Researcher: This site on a DUF309 domain-containing protein from Halobacteriovorax mixes acidic, basic and aromatic side chains across helices and loops. How can a 66-residue minibinder satisfy such varied chemistry?

The target sequence is: MSRYLPERSFPSYAFIPGENIHPNKEGGHSFGEDEVISSPLSLENKDYLFAIDLINHGYYWEAHVYLEAIWNAHQREGDSADFCKALIKMCAAGVKFKLSSEQAALGHIERAEELFLKVDDSKIDSGISTNDLIKICDKLKDGIFSKIELQLS

The starting binder is: MLFLRGRKHASDFTLDDLVDEVRALARSHGGRVNDEVADDFSMWAMGRLMTPAQARAVIREYVRRQ

Computed backbone of the complex, before any changes:
């Protein structure tokens, strides 16, 4: 299974609320770590590449931590910020899917798709178009519990 | 910076800081707290080890101030 940032190790578990320990509590995989601070969205941002690897391997809560940091680097405004927020909604859907909360997961995918439809991606260095992300969202809404697979170019 | 960067736990925040987070999330919805804004804040708050009751109290305070 290929990775875009293979040198960065995954956390020791994927957090599933109610099933394993919160990563930031004592005994969790991120205990004692500072809040992630990142840079604007680009293919040169290692946190972005790691977030994609995390999504592709089912670490949905962990991926959203890096995407939130990038979203904050854009001060939560503009097309790049909305792109990050849409990906965060896809992560939220992934968590709900693992909790067997299908209706909540689909609601998050619908919100992600709405955001992608409004984003002008002409200046976003993300490696995947909003059109391709909308197609992925449509497949997730139609599929039975499929994982999220994002391919950067 | 307008947002509370570098802080990871609710105890690092004042009530005004927490209300400002709700305000920032509500900006794209005209300052209203709909289900989406509440869900967004709850996810942010859970990452900072806030209980659901604490998160709800912050949302209520934001609404009271409007």
């Amino acid at each position: 299974m290929s990775r875009y940032l293979p040198e960065r190790s995954f956390p020791s578990y994927a957090f599933i609320p109610g099933e394993n320990i919160h990563p930031n509590k004592e005994g969790g995989h991120s205990f004692g770590e500072d809040e992630v601070i990142s840079s604007p969205l680009s293919l040169e941002n290692k946190d972005y590449l790691f977030a994609i690897d995390l999504i592709n391997h089912g670490y949905y809560w962990e991926a959203h931590v890096y995407l939130e940091a990038i979203w904050n680097a854009h001060q939560r405004e503009g097309d790049s910020a909305d792109f990050c927020k849409a990906l965060i909604k896809m992560c939220a859907a992934g968590v709900k899917f693992k909790l067997s909360s299908e209706q909540a997961a689909l609601g998050h995918i619908e919100r992600a798709e709405e955001l992608f439809l409004k984003v002008d991606d002409s200046k976003i260095d993300s490696g995947i178009s909003t059109n391709d992300l909308i197609k992925i969202c449509d497949k997730l809404k139609d599929g039975i519990f499929s994982k999220i697979e994002l391919q950067l170019s | 910076m307008l947002f509370l960067r570098g802080r990871k736990h609710a105890s690092d925040f004042t009530l005004d800081d927490l209300v400002d987070e709700v305000r920032a999330l509500a900006r794209s919805h005209g300052g209203r707290v709909n289900d989406e804004v509440a869900d967004d804040f709850s996810m942010w708050a859970m990452g900072r080890l806030m209980t659901p009751a604490q998160a709800r109290a912050v949302i209520r305070e934001y609404v009271r101030r409007q």

Modeller: We can compare each variant with the baseline, the best design so far. All structures and outcomes here are computed, not measured.

Researcher: Should I prioritize a binder carrying D39E and R60E?

Modeller: No, predicted binding falls steeply. The binder's D39, on helix 2, forms a salt bridge with target K89, while R60 on helix 3 has no lasting contact. The variant cannot be placed reliably. Glutamate keeps the charge at 39, so its extra length or the distant charge reversal may be responsible.

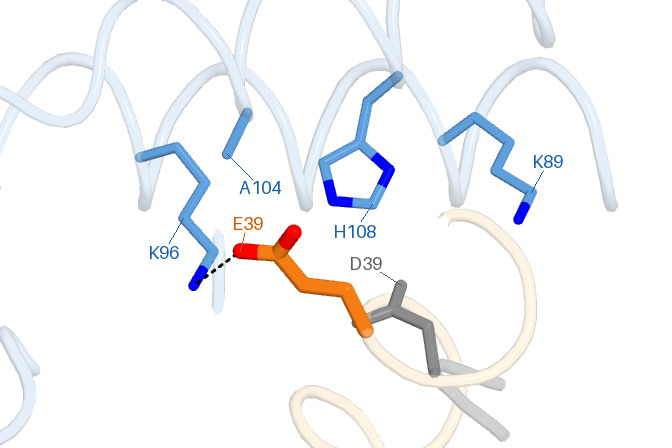
D39E near target K89, K96, A104 and H108, with the old side chain gray, the new one orange and target residues blue. The close-ups each come from a single predicted structure, whose polar contacts are dashed; only those that persist from model to model count as bonds in the text.

Researcher: If I introduce K8N and R48E, does binding go down?

Modeller: Yes, it is predicted to drop sharply, with no dependable pose. The binder's loop residue K8 lies against target E33, D34 and E35 and hydrogen-bonds to N24 and the S30 and E33 backbone. R48, on helix 2, pairs with target E35 and E68. Removing both positive charges and adding an acid probably suits this acidic patch badly.

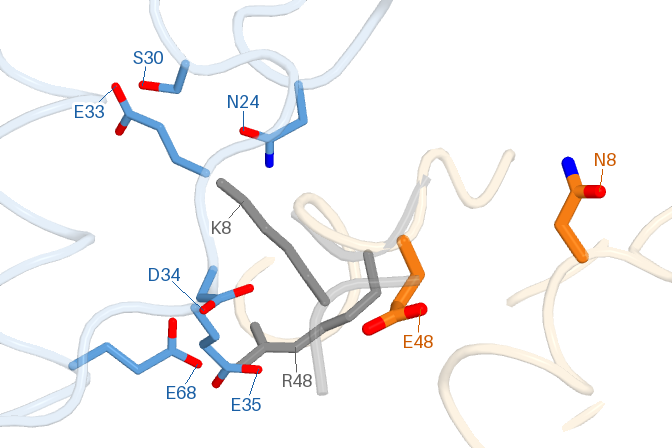
K8N and R48E, overlaid on the baseline pose, with target N24, S30, E33, D34, E35 and E68.

Researcher: Is the R48S, L49F variant a tighter or a looser binder than the baseline?

Modeller: Much looser, in the prediction, and its position is uncertain. Serine cannot replace R48's salt bridges. The binder's L49, in the loop after helix 2, rests on target H22, N24 and K25, where a rigid ring may fit poorly.

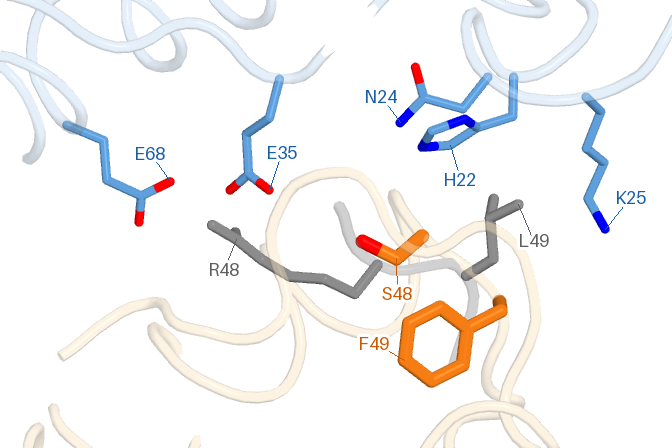
R48S and L49F with target H22, N24, K25, E35 and E68.

Researcher: Might F3Y with L49F be expected to bind more poorly?

Modeller: Yes, far poorer binding is expected, without a trustworthy pose. The binder's loop residue F3 has no stable target contact, so suspicion falls on disturbed packing at 49, though L49F is not tested alone.

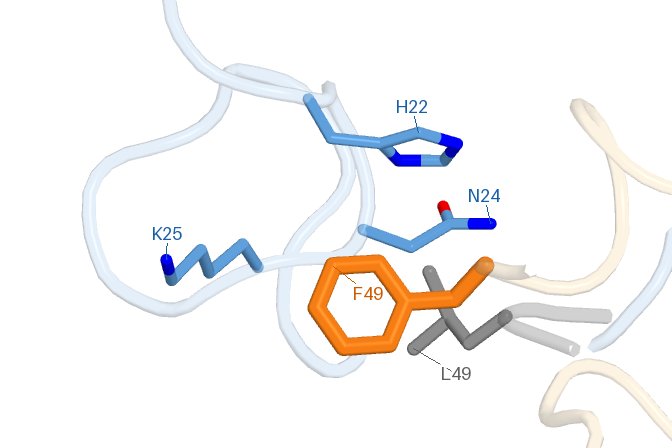
L49F beside target H22, N24 and K25.

Researcher: Would an E21Q, M46F variant lose grip?

Modeller: Yes, its modelled grip loosens greatly, and no clear binding arrangement emerges. The binder's E21, on helix 1, pairs with target R76, and glutamine removes that charge. M46, on helix 2, hydrogen-bonds to target H22 through its backbone, so a ring offers that bond nothing and might crowd it.

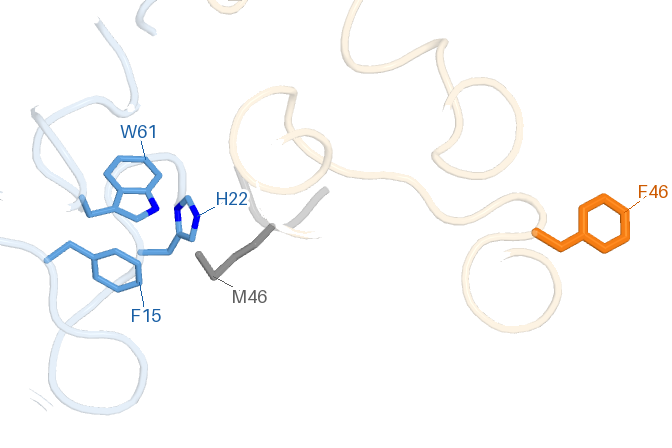
M46F, overlaid on the baseline pose, with target F15, H22 and W61.

Researcher: What do F3M and E36Q do to affinity?

Modeller: They lower predicted affinity. Binder position 3 stays out of steady contact. On helix 2, Q36 still lies against target R111 but loses E36's salt bridges to K85 and R111, and the binder's E21 comes near the like-charged target E68. Shape alone seems insufficient at 36.

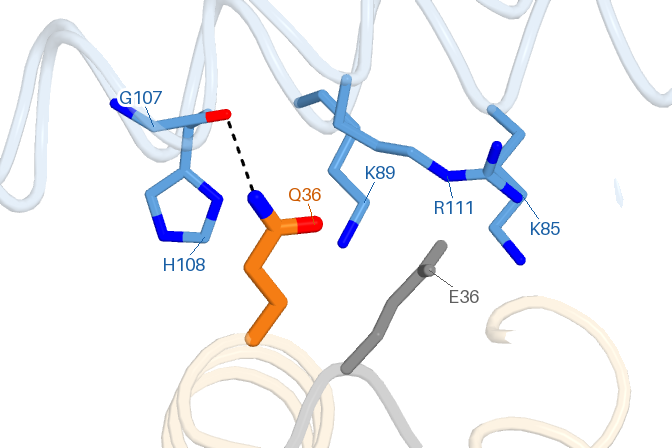
E36Q with target K85, K89, G107, H108 and R111.

Researcher: Is K8E with H29K worth prioritizing?

Modeller: No, computed binding falls a long way, and the pose is unresolved. The binder's E8 would bring negative charge to the target's acidic loop. Its loop residue H29 only grazes target R111, but lysine there could add repulsion too.

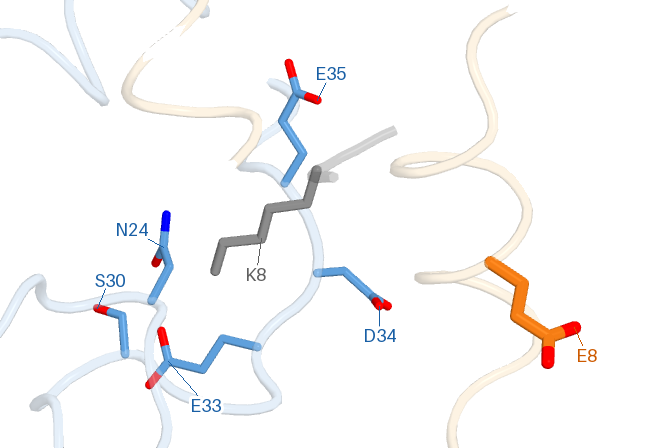
K8E, overlaid on the baseline pose, with target N24, S30, E33, D34 and E35.

Researcher: Does binding go down with R7Y and R48H?

Modeller: Yes, the predicted drop is large, leaving no credible pose. The binder's loop residue R7 bonds to target E35 through its backbone, which tyrosine could in principle preserve. Histidine is shorter than arginine and mostly neutral, so losing the salt bridges at 48 is the likelier cause.

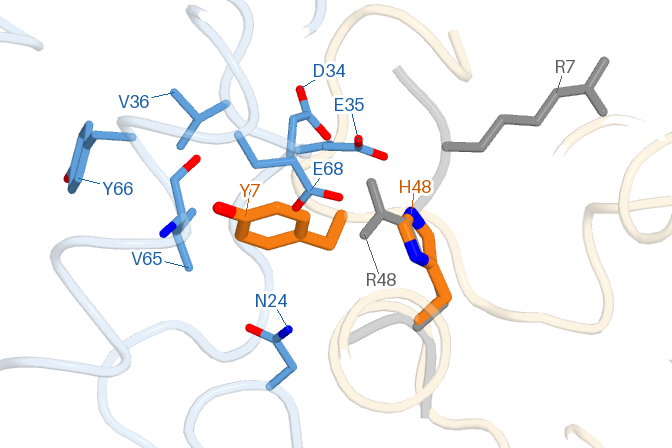
R7Y and R48H, overlaid on the baseline pose, with target residues including N24, D34, E35 and E68.

Researcher: Is K8E with L49I tighter or looser?

Modeller: Far looser by prediction, with no settled placement. The charge reversal again faces the target's acidic loop. Isoleucine branches closer to the backbone than leucine and may fit differently against target H22, N24 and K25, but the effects cannot be separated.

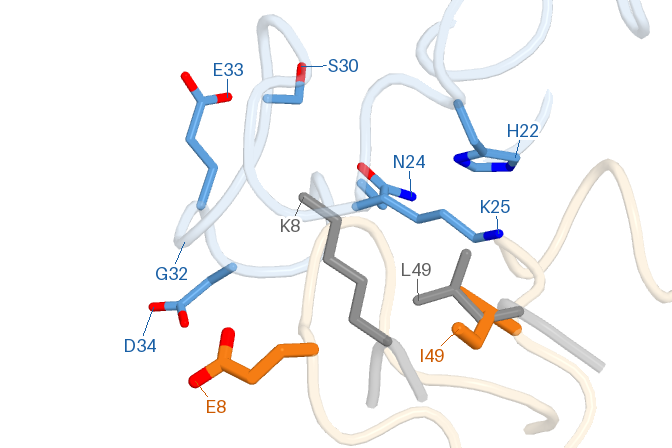
K8E and L49I, overlaid on the baseline pose, with target residues including H22, N24, K25 and E33.

Researcher: Should I expect poorer binding from K8N with D40T?

Modeller: Yes, much poorer binding is predicted, and the pose is unreliable. The binder's D40, on helix 2, pairs with target K85 and K89, which neutral threonine cannot do. Asparagine at 8 also gives up lysine's reach and charge, so separate anchors probably suffer together.

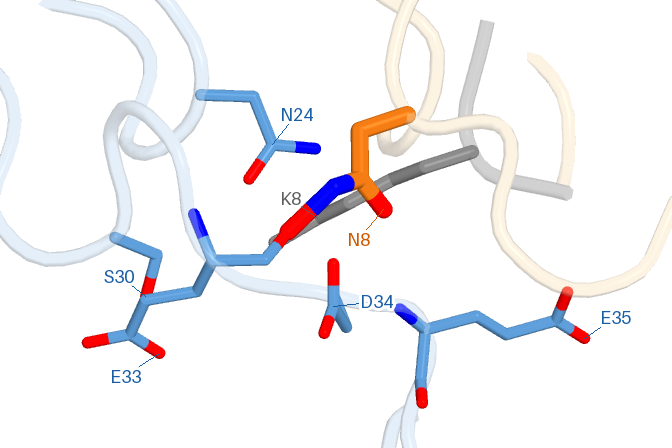
K8N with target N24, S30, E33, D34 and E35.

Researcher: Would H9N with G47A lose grip?

Modeller: No, its predicted grip tightens greatly, and this becomes the baseline. In the binder's loop, H9 has no lasting contact, whereas N9 hydrogen-bonds to target N24. On helix 2, A47 keeps glycine's backbone bond to N24 and adds a methyl group against target W61. Alanine also generally stabilizes helices. Either change could drive the gain, which comes even though binder K8 stops packing against target N24 and D34, and binder L25 leaves target W71.

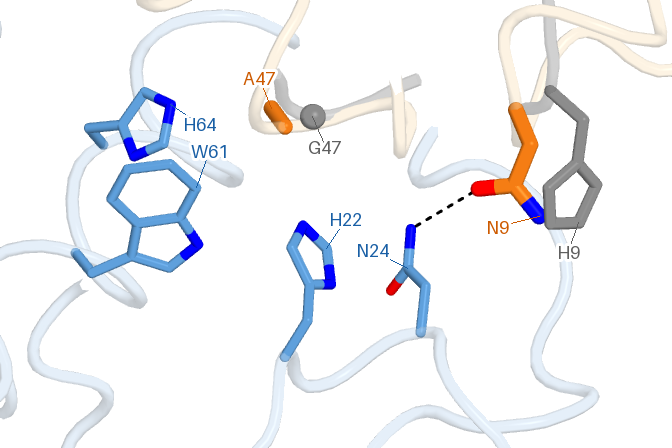
H9N and G47A with target H22, N24, W61 and H64.

Researcher: What do H29S and M46A do to affinity on that baseline?

Modeller: They raise predicted affinity, so both are carried forward as well. Neither histidine nor serine at binder position 29 holds a target contact here, and A46 retains the backbone bond to target H22. Elsewhere, binder E36 gains a salt bridge to target K89. Smaller side chains may let helix 2 settle better, but the local contacts do not explain the gain.

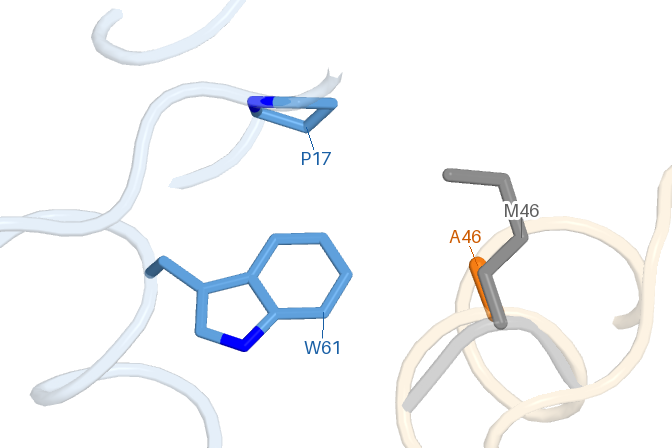
M46A beside target P17 and W61.

Researcher: Should I prioritize A24G with D39E?

Modeller: No, modelled binding falls heavily. The binder's A24, on helix 1, loses its light touch on target R76. D39 only brushes target H108 in this baseline, while E39 packs against it and pairs with target K96. However, the binder shifts. Its S11, D12 and L15 find new contacts, but its K8, N9 and E21 lose their bonds to target E33, N24 and R76. The longer acid may pull it out of register, or glycine may loosen helix 1.

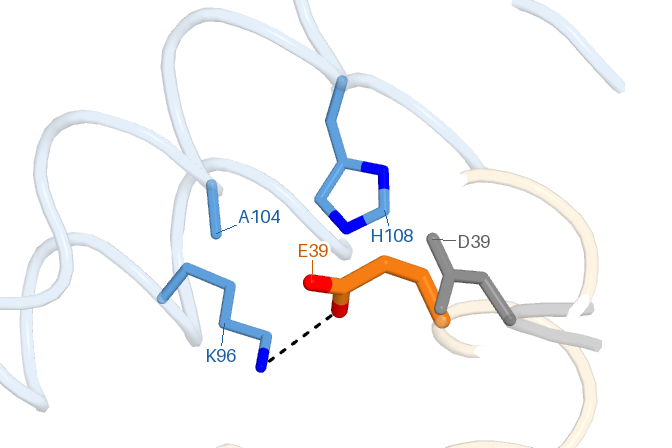
D39E with target K96, A104 and H108.

Researcher: If I introduce N9R and M43W, does binding go down?

Modeller: Yes, it drops in the prediction. The binder's M43, on helix 2, sits against target H64 and A92. Tryptophan keeps those contacts, adds W61 and V95, and hydrogen-bonds to H64, while binder K8 also gains contacts. But R9 loses the hydrogen bond to target N24, merely skimming it and F31. That loss may outweigh the extra packing, or tryptophan may be too bulky.

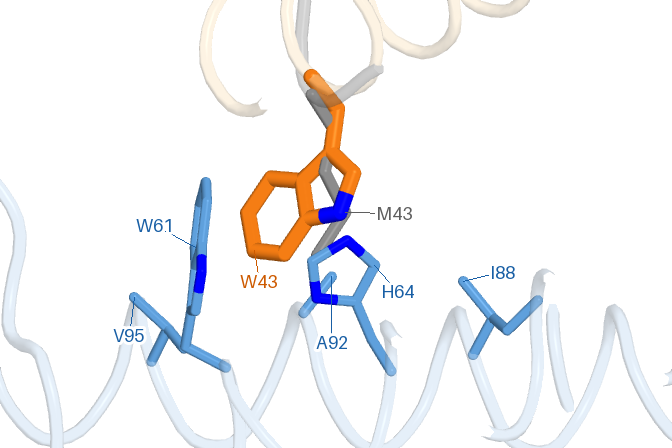
M43W with target W61, H64, I88, A92 and V95.

Researcher: Is E21A with R48L tighter or looser than the baseline?

Modeller: It is computed to be much looser, with no convincing pose. Binder E21 pairs with target R76, and binder R48 with target E68. Nonpolar replacements can make neither salt bridge, which plausibly explains the loss.

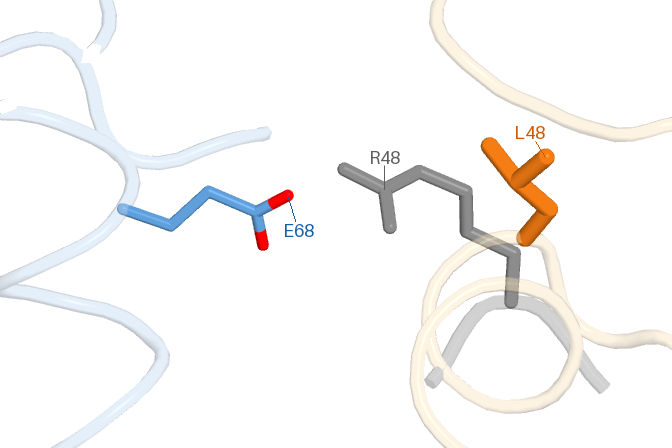
R48L beside target E68.

Researcher: Might E21G with D40E bind more poorly?

Modeller: Yes, far weaker binding is expected, and the placement is doubtful. Glycine removes the partner of target R76 and may destabilize helix 1. Binder E40 keeps its charge but could overshoot target K85 and K89, although this pair cannot show whether length matters.

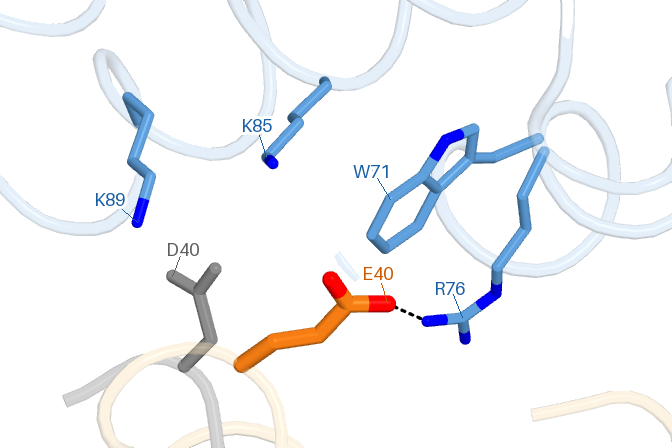
D40E with target W71, R76, K85 and K89.

Researcher: Would M43S with W44H lose grip?

Modeller: Yes, the predicted grip loosens severely, with no well-defined complex. Serine is probably too small and polar to replace methionine against target H64 and A92. The binder's W44, also on helix 2, only brushes target E68 and R76, but might support the binder's own fold.

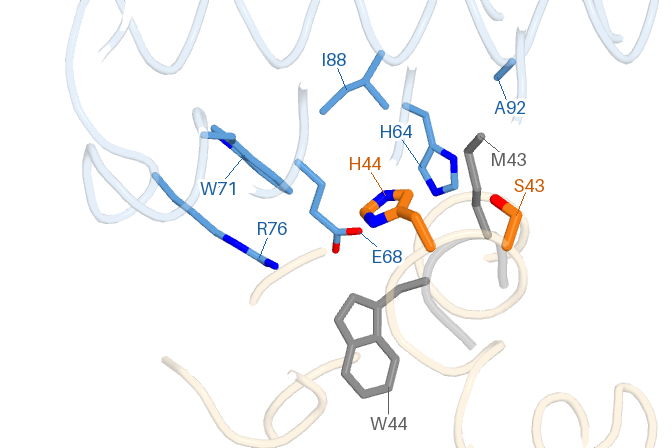
M43S and W44H with target H64, E68, W71, R76, I88 and A92.

Researcher: What do R7N and L49I do to affinity?

Modeller: They lower it greatly in the model, and the binder moves. Its position 7 has only marginal contact with target E35 before and after. I49 just grazes target N24, giving up leucine's packing on H22, N24 and K25. That suggests side-chain shape matters at 49, though R7N also removes a positive charge near an acid.

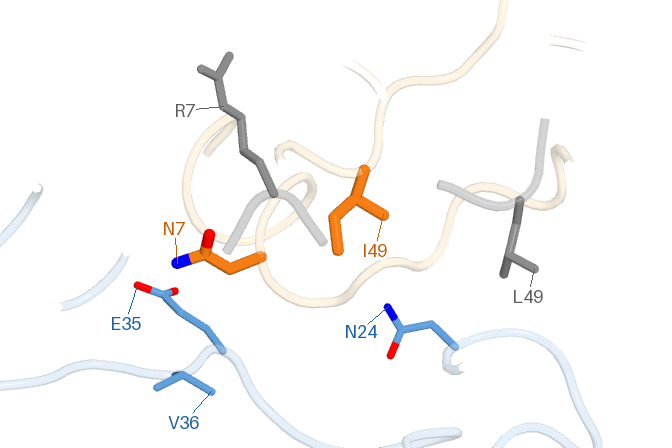
L49I and R7N with target N24, E35 and V36, the old binder overlaid on the new pose.

Researcher: Should I prioritize A46M with L49K?

Modeller: No, predicted binding falls substantially. Binder M46 keeps the backbone bond to target H22 and adds packing on P17. K49 touches the same residues as leucine, and binder K8 gains contacts with target N24 and S30. These contacts do not explain the drop. A positive charge beside target K25, or renewed bulk at 46, may be costly.

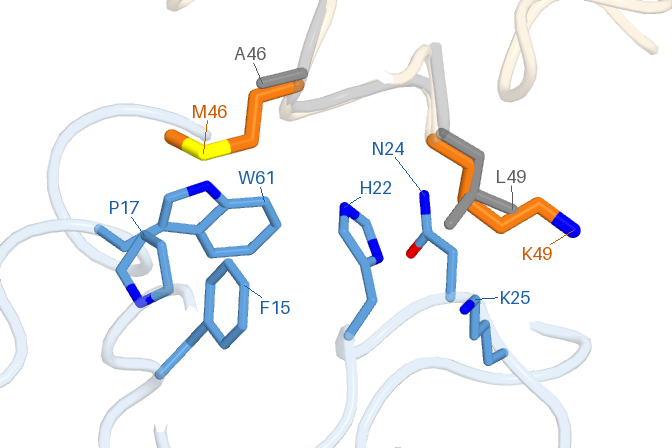
A46M and L49K with target F15, P17, H22, N24, K25 and W61.

Researcher: Which design comes out best, and what does this target want?

Modeller: The design from step 12, carrying H9N, H29S, M46A and G47A, is predicted to bind far better than the start, with a confidently modelled interface.

Its sequence is: MLFLRGRKNASDFTLDDLVDEVRALARSSGGRVNDEVADDFSMWAAARLMTPAQARAVIREYVRRQ

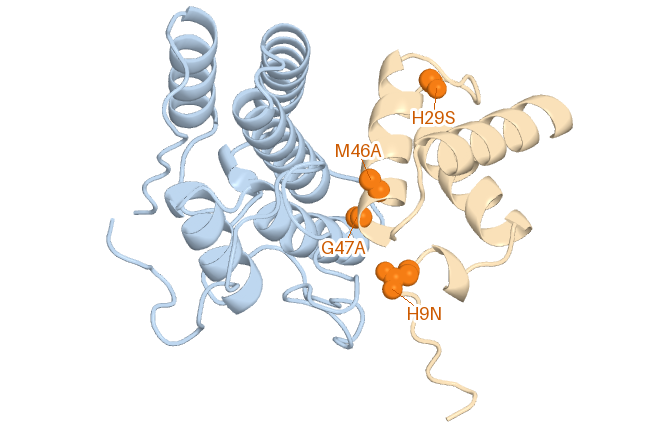
The whole final complex, with the target pale blue, the binder pale orange and side chains that differ from the start as orange spheres.

Modeller: Every step changes a pair of residues, so individual preferences remain inferences. The predictions favor matched charges: binder E36 and D40 against target K85 and K89, with E36 also reaching R111, binder E21 against target R76, and binder R48 against target E68. They also favor lysine at binder position 8, beside the acidic loop.

Around the target's H22 and N24, they favor a close fit: asparagine at 9 for a hydrogen bond, alanines at 46 and 47 bonding through the backbone, and leucine at 49. The methyl group of binder A47 meets target W61, while methionine at 43 covers target H64 and A92.

The predictions argue against neutralizing or reversing those charges, lengthening the acid at 39, replacing leucine at 49, or adding bulk at 43 and 46 simply to gain contacts.